Interviewer: How does a nanobody grip a largely helical surface where greasy side chains lie among charged and polar ones? Covering the first kind is favorable, but the others need partners to replace the water they lose.

The target is a DUF2312 domain-containing protein from Sphingopyxis: MTVEEEMKERALAEFDRLVEEKETETRLLLAAQGRSREEIDIYIAACLDNLAKQRADIGQLVSTEIKRAGVPLDYPAKATAHDFH

The starting nanobody, numbered sequentially along its chain, is: EVQLQESGGGLVQAGGSLRLSCAASGSDISLYVIGWYRQAPGKQREVVAVITGSGRTKYVDSVKGRFTISRDNAKNTVYLQMNSLKPEDTAVYYCNVLDFNKPFPGEWGKGTLVTVSS

A model of the two together, with the target as the first chain:
Amino acid sequence: MTVEEEMKERALAEFDRLVEEKETETRLLLAAQGRSREEIDIYIAACLDNLAKQRADIGQLVSTEIKRAGVPLDYPAKATAHDFH
Amino acid sequence: EVQLQESGGGLVQAGGSLRLSCAASGSDISLYVIGWYRQAPGKQREVVAVITGSGRTKYVDSVKGRFTISRDNAKNTVYLQMNSLKPEDTAVYYCNVLDFNKPFPGEWGKGTLVTVSS
């Protein structure tokens, strides 16, 4: 696994965790406003579709940050310790 | 930032049709999830139809088969085609961005009044 692959995997996992937390929070907020389940489901589904587009962009953002740090995109994730053995 | 303006409301007899327009400026409307909302007298504002940036649409059951939300990217405009109108559809209609981080926007346009007579 490369540094790029590992960082993308961690970034996507964190994004997914935050989206799940936000979905739960938003459902509770809308329910507290007296919104019907139907309205809540429509709202949530539409927003999740839009976040799926943002999720697809995360890979490019991670690659950009790795390049900015001067690390080759194919650099092995555990190469530093291995290099001295 | 996107700016949205509603138009196309009016008085129509039950069974009639209207098309509402949500014209966008300042940004490309295809970047946003756009919803049509309505507020009937004495009720809170509620979403009735949404269109996503990818073009997927969803409707509340009370308007399915009668209302169609669509987007014309060349005109930077979202439409709500309303057919088979009922007196229960009488409301001020608004369009706005759906944002997961702000589940109910604080800024609204003037809306466009739809009155359906029996």
């Amino acid at each position: 696994m490369t540094v790029e692959e590992e960082m993308k995997e961690r970034a996507l996992a964190e994004f997914d965790r935050l989206v799940e937390e936000k979905e739960t929070e938003t459902r509770l907020l809308l329910a507290a406003q007296g919104r019907s389940r139907e309205e809540i489901d429509i709202y949530i589904a539409a927003c999740l579709d839009n976040l799926a587009k943002q999720r697809a962009d995360i890979g490019q953002l991670v690659s950009t940050e790795i390049k900015r740090a001067g690390v080759p995109l194919d650099y092995p994730a555990k190469a530093t310790a291995h290099d001295f053995h | 930032e996107v700016q949205l303006q509603e138009s196309g409301g009016g008085l129509v007899q039950a069974g009639g049709s209207l098309r509402l327009s949500c014209a966008a400026s300042g940004s490309d409307i295809s970047l946003y999830v756009i919803g049509w909302y309505r507020q009937a007298p004495g009720k809170q504002r509620e979403v009735v139809a949404v269109i996503t940036g990818s073009g997927r649409t969803k409707y509340v059951d009370s308007v399915k088969g009668r209302f169609t939300i669509s987007r014309d990217n060349a005109k930077n405009t979202v439409y709500l085609q309303m057919n088979s109108l009922k007196p229960e559809d009488t409301a001020v209609y608004y369009c706005n961005v759906l944002d997961f981080n702000k589940p109910f926007p604080g800024e609204w346009g003037k809306g466009t009044l739809v009155t359906v007579s029996s």

Designer: All the structures and outcomes here are computed predictions, with no experimental measurement behind them. Each step alters the parent, meaning the best design so far.

Interviewer: What happens with L98F and P103F in the binder's CDR3 loop? Both original residues rest against target Y43, and P103 also meets target T26 and L30.

Designer: Computed binding goes down, so the parent stays. No reliable pose emerges. Two added rings may crowd the interface, but neither can be blamed individually.

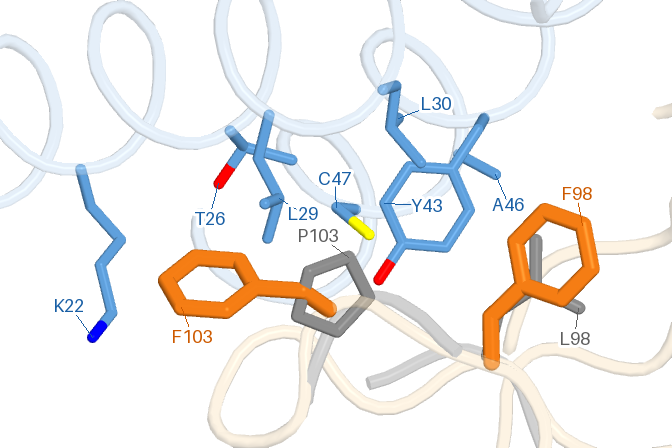
L98F and P103F near target T26, L30 and Y43, with old side chains gray, new ones orange and target residues blue. Here and below, any dashes link polar atoms that lie close in one sampled model; the text counts only contacts that most of the models share.

Interviewer: And F100N with F104D? Binder F100 sits among target K22, E23, T26, I44, C47, L48 and L51, while F104 lies against target R35.

Designer: The pair sends computed binding down and is dropped. The pose is uncertain, though trading two aromatic rings for small polar groups plausibly sacrifices hydrophobic burial.

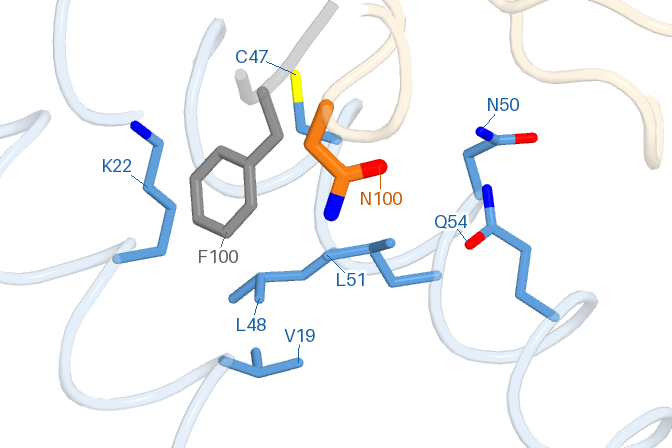
F100N laid onto the parent's pose, near target K22, C47, L48 and L51.

Interviewer: What about S30T in CDR1, where serine only grazes target K53?

Designer: Computed binding is essentially unchanged, and serine stays. Threonine finds no lasting contact, suggesting a peripheral position.

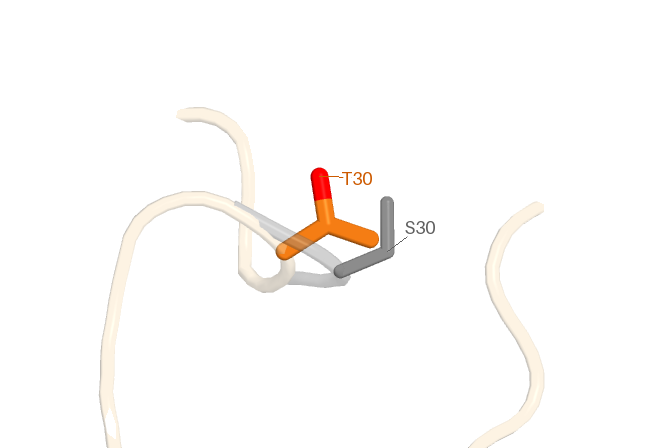
S30T, with no target residue close enough to draw.

Interviewer: Binder N101, in CDR3, leans on target K22. What does N101D do?

Designer: Computed binding goes up, making this the parent. Aspartate forms a salt bridge with that lysine, the likely benefit of adding charge without changing size. The backbones of binder L31 and G53 also gain hydrogen bonds to target N50, while P103 loses its bond to target Y43.

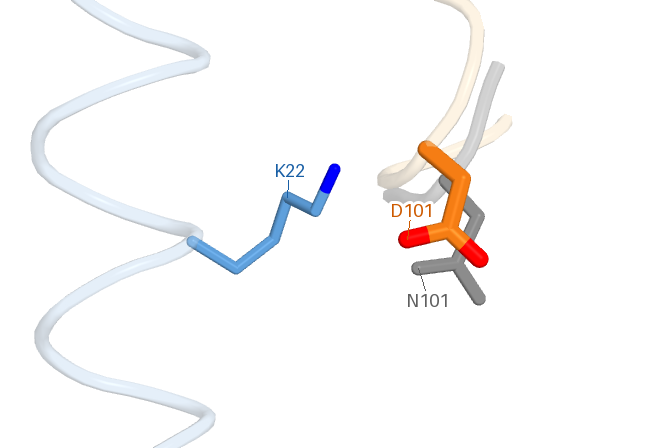
N101D beside target K22.

Interviewer: How about G53T in CDR2, at the glycine whose backbone now bonds to target N50?

Designer: Here computed binding goes down, so glycine remains. Threonine only brushes that asparagine, and the bond from binder L31 disappears too. The turn may need glycine's small size or backbone freedom.

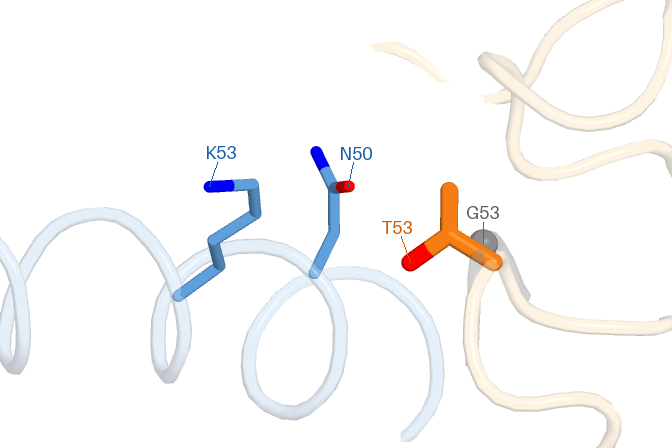
G53T near target N50 and K53.

Interviewer: In CDR3, D99 hydrogen-bonds to target Y43 through its backbone. What follows from D99W?

Designer: Computed binding holds steady, and the parent is retained. Tryptophan makes the same backbone bond, which probably explains why so different a side chain is tolerated.

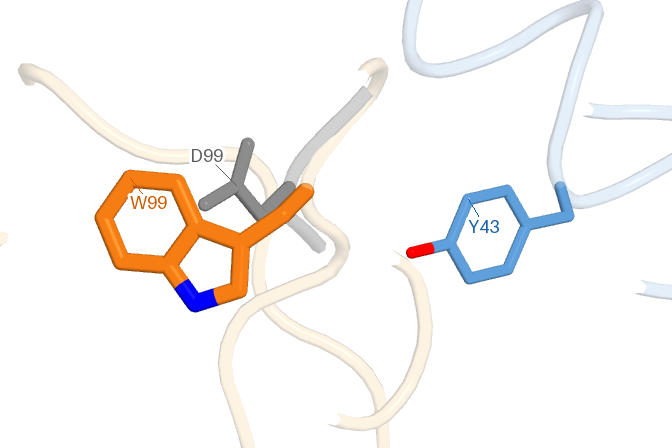
D99W beside target Y43.

Interviewer: And Y59H in CDR2, where tyrosine skims target E38 and I42?

Designer: There is no real change in computed binding, so tyrosine stays. Histidine touches the same pair just as lightly.

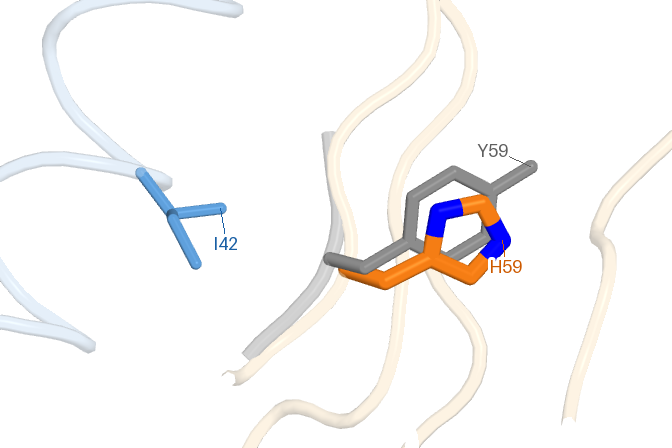
Y59H near target I42.

Interviewer: This step combines T52N and L98M. In CDR2, T52 contacts target A46 and hydrogen-bonds to target D49, while binder L98 rests on target Y43.

Designer: Computed binding goes down sharply, and both are discarded. Without a dependable pose, contacts cannot explain the loss or assign it to either substitution.

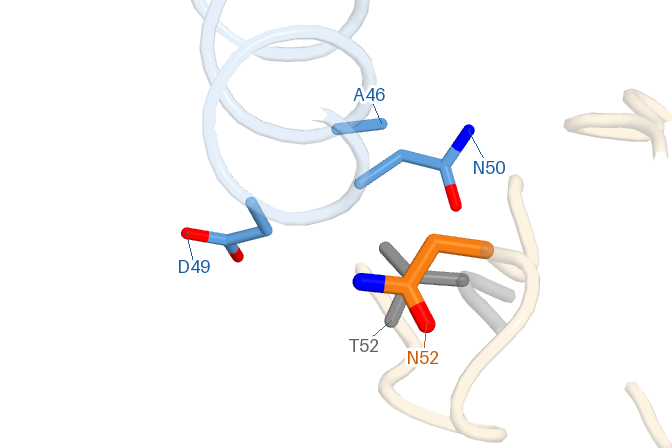
T52N near target A46, D49 and N50.

Interviewer: What does F100Y do? Binder F100 occupies the pocket between the target helices, with a backbone bond to target T26.

Designer: It takes computed binding far down and is not kept. Tyrosine hydrogen-bonds to the backbone of target E23, but the bond to target T26 and both backbone bonds to target N50 vanish. Accommodating the hydroxyl may shift the binder.

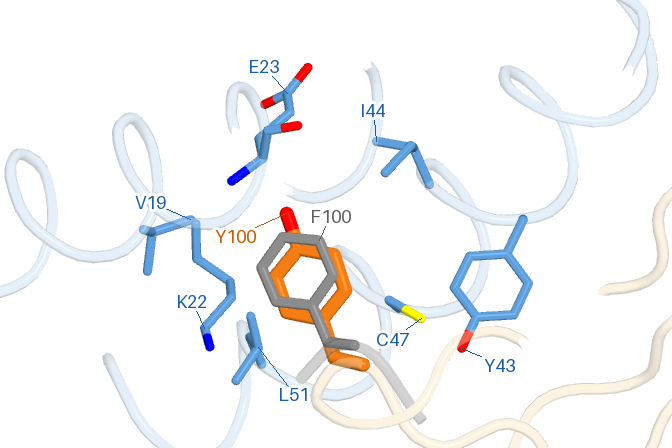
F100Y among target K22, E23, I44, C47 and L51.

Interviewer: And F100M, replacing the same ring in the same pocket?

Designer: Computed binding goes up, and M100 joins D101 in the parent. Methionine contacts target K22, E23, T26, I44 and C47 and preserves the backbone bond, although target L48 and L51 are no longer reached. A flexible nonpolar chain may fit more comfortably than a rigid ring.

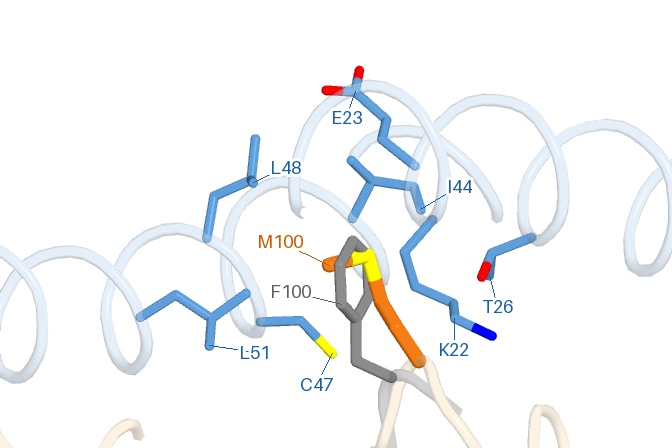
F100M among target K22, E23, T26, I44 and C47.

Interviewer: What about L98I alone, at the CDR3 leucine against target Y43?

Designer: With isoleucine, computed binding goes down, so leucine stays. The tyrosine contact survives, but binder L31 loses its bond to target N50. Branching nearer the backbone may disturb the fit, though the contacts say little.

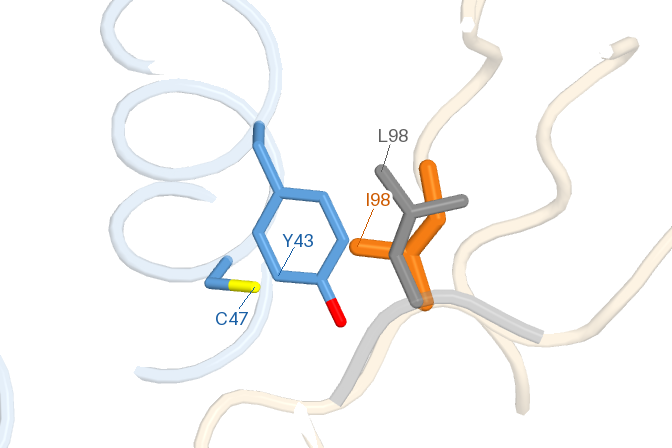
L98I near target Y43 and C47.

Interviewer: Binder K102 makes only glancing contact with target Y43. How does K102R fare?

Designer: Computed binding stays level, and lysine remains. Arginine keeps the charge and is equally detached from the target.

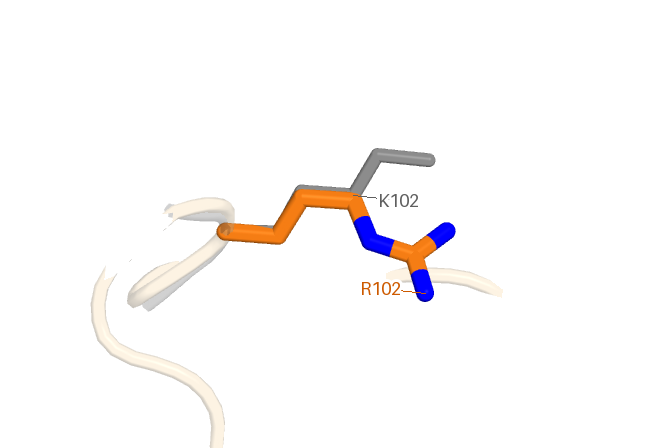
K102R, with no target residue close enough to draw.

Interviewer: In CDR1, V33 nestles against target A46 and N50. What comes of V33N?

Designer: Computed binding goes down steeply, leaving valine in place. Asparagine bonds to the backbone of target A46, yet binder L31 and G53 lose their bonds to target N50. One new polar contact apparently cannot replace a compact hydrophobic fit that supports its neighbors.

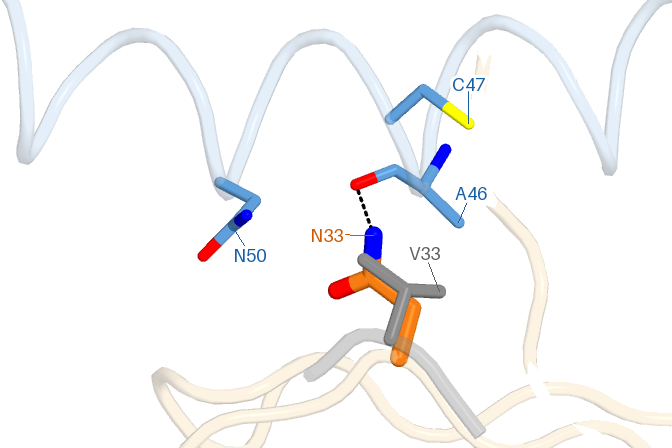
V33N near target A46, C47 and N50.

Interviewer: And P103I, where the CDR3 proline lies across target T26, L29 and L30?

Designer: Computed binding goes a long way down, so proline stays. Isoleucine touches the same three residues, but binder L31, G53 and M100 all lose backbone bonds to the target. Proline's constrained ring probably holds the loop in a useful shape.

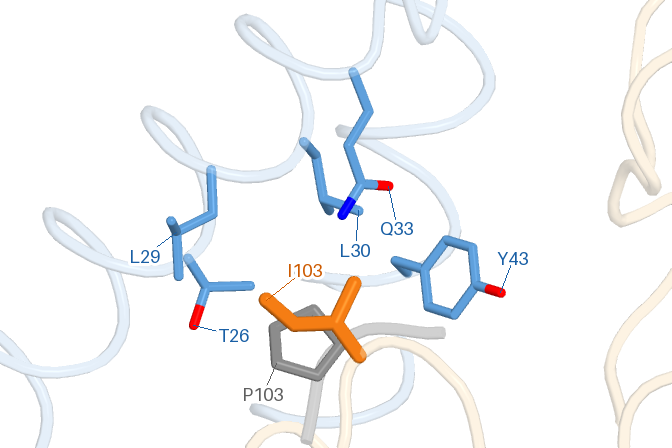
P103I near target T26, L29 and L30.

Interviewer: In CDR2, S54 hydrogen-bonds to target D49. What does S54Y do?

Designer: That substitution brings computed binding down and is dropped. The ring lies against target N50 and K53 instead, which seemingly fails to repay the lost hydrogen bond.

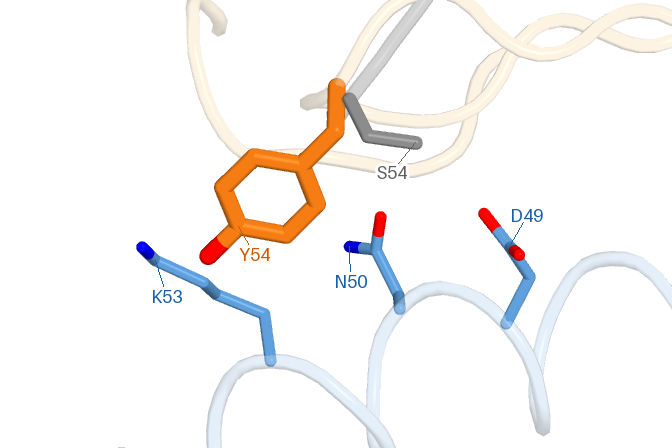
S54Y near target D49, N50 and K53.

Interviewer: What about S54N, at that same partner of target D49?

Designer: Again computed binding goes down, and serine remains. Asparagine merely grazes target D49 and N50. Polarity alone seems insufficient, with serine's short hydroxyl likely supplying the geometry for the bond.

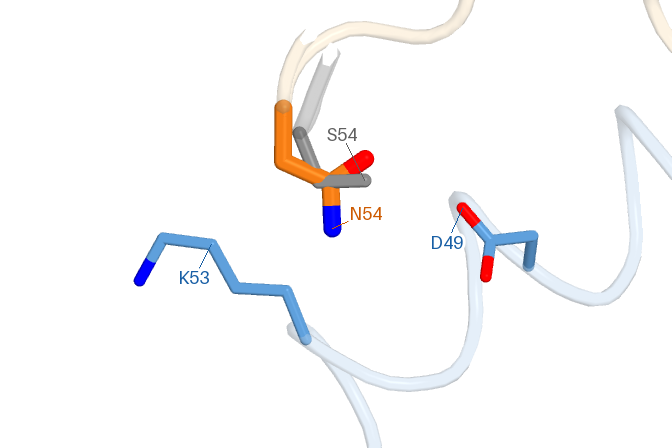
S54N near target D49 and K53.

Interviewer: How do F104Y and P105E fare together in CDR3? F104 contacts target L30, R35 and Y43, with a backbone bond to that tyrosine, while P105 has no stable partner.

Designer: Computed binding goes up, and both enter the parent. Binder Y104 keeps those neighbors, adds target Q33 and hydrogen-bonds to target E39, though its backbone bond is gone. Binder E105 only brushes target Q33, to which P103 gains a backbone bond. The new hydroxyl is a plausible contributor, but neither substitution is tested alone.

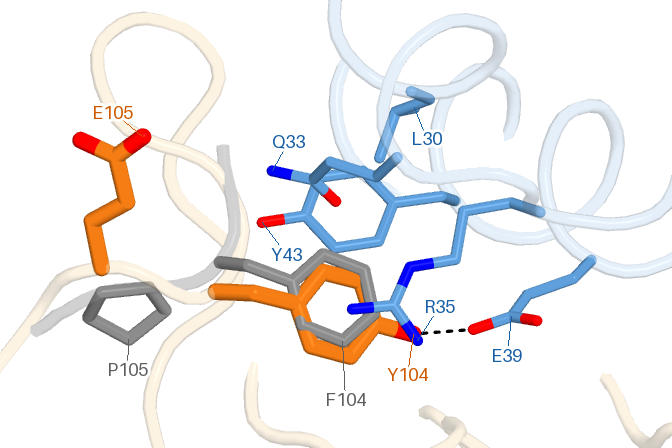
F104Y and P105E near target L30, Q33, R35, E39 and Y43.

Interviewer: And R56Q with P103Y? In CDR2, R56 forms a salt bridge with target D49, while binder P103 now contacts target L29, L30 and Y43 and bonds to target Q33.

Designer: Computed binding goes down heavily, so the parent stands. Glutamine hardly reaches the aspartate, and tyrosine settles against target T26 and L29 without the backbone bond. Lost charge pairing, altered loop shape or both could be responsible.

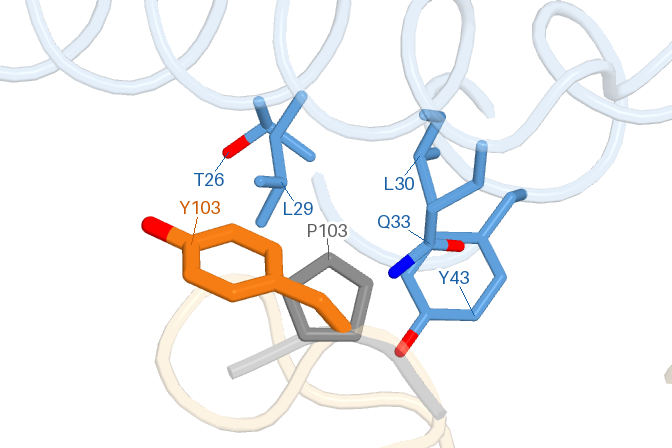
P103Y near target T26, L29, L30, Q33 and Y43.

Interviewer: What of S54Q with P103W, replacing the serine bonded to target D49 and the proline against target L29, L30 and Y43?

Designer: Together they drive computed binding far down, and neither is kept. Glutamine loses the hydrogen bond. Tryptophan moves into the pocket that binder M100 uses, and framework Q44 and R45 lose contacts with target R35. This suggests a shifted pose, with each substitution's share unresolved.

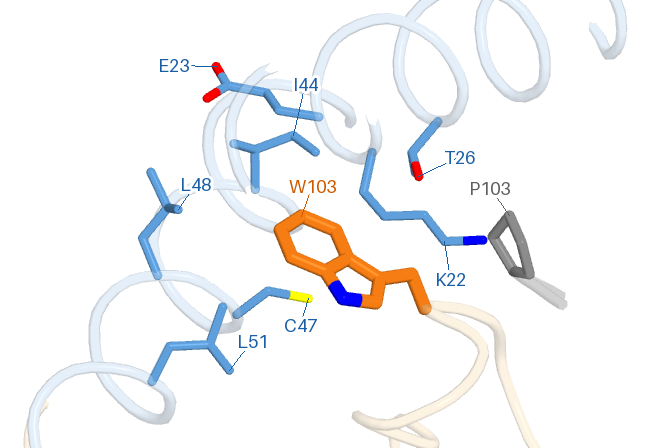
P103W near target K22, T26, I44 and C47, with the old binder laid onto the new pose.

Interviewer: Which design comes out best overall?

Designer: The one carrying F100M, N101D, F104Y and P105E. Its computed binding is far above that of the start, with moderate confidence in the predicted interface.

Its sequence is: EVQLQESGGGLVQAGGSLRLSCAASGSDISLYVIGWYRQAPGKQREVVAVITGSGRTKYVDSVKGRFTISRDNAKNTVYLQMNSLKPEDTAVYYCNVLDMDKPYEGEWGKGTLVTVSS

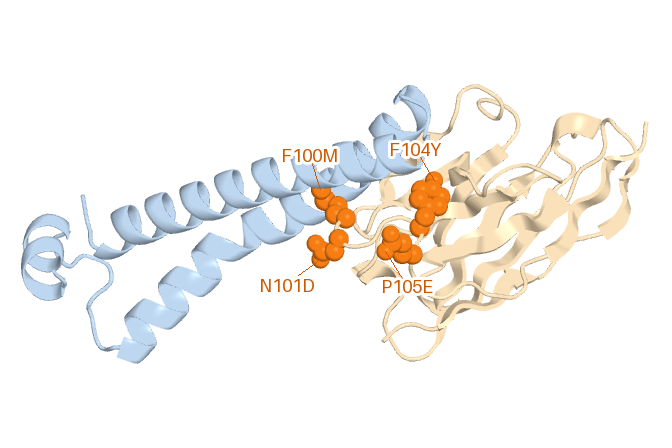
The final complex, with the target pale blue, the binder pale orange and side chains that differ from the start as orange spheres.

Interviewer: So what does this target want from a binder?

Designer: In CDR3, the predictions favor a flexible hydrophobic methionine at 100 between the target helices, an acid at 101 facing target K22, leucine at 98 against target Y43 and proline at 103. They favor Y104 and E105 as a pair, with the tyrosine reaching target E39.

Around target A46, D49 and N50, they favor compact binder residues: nonpolar V33, glycine at 53 and serine at 54. Binder T52 and R56 also engage target D49, although neither is varied alone. The framework meets target R35, E38 and E39 through positions whose preferences remain unexplored.

The predictions argue against tyrosine at 100, a polar amide at 33, extra bulk at 53 or 54, and replacing proline at 103 with large side chains. Above all, they disfavor gaining one new contact at the expense of the backbone hydrogen bonds to target N50 and T26.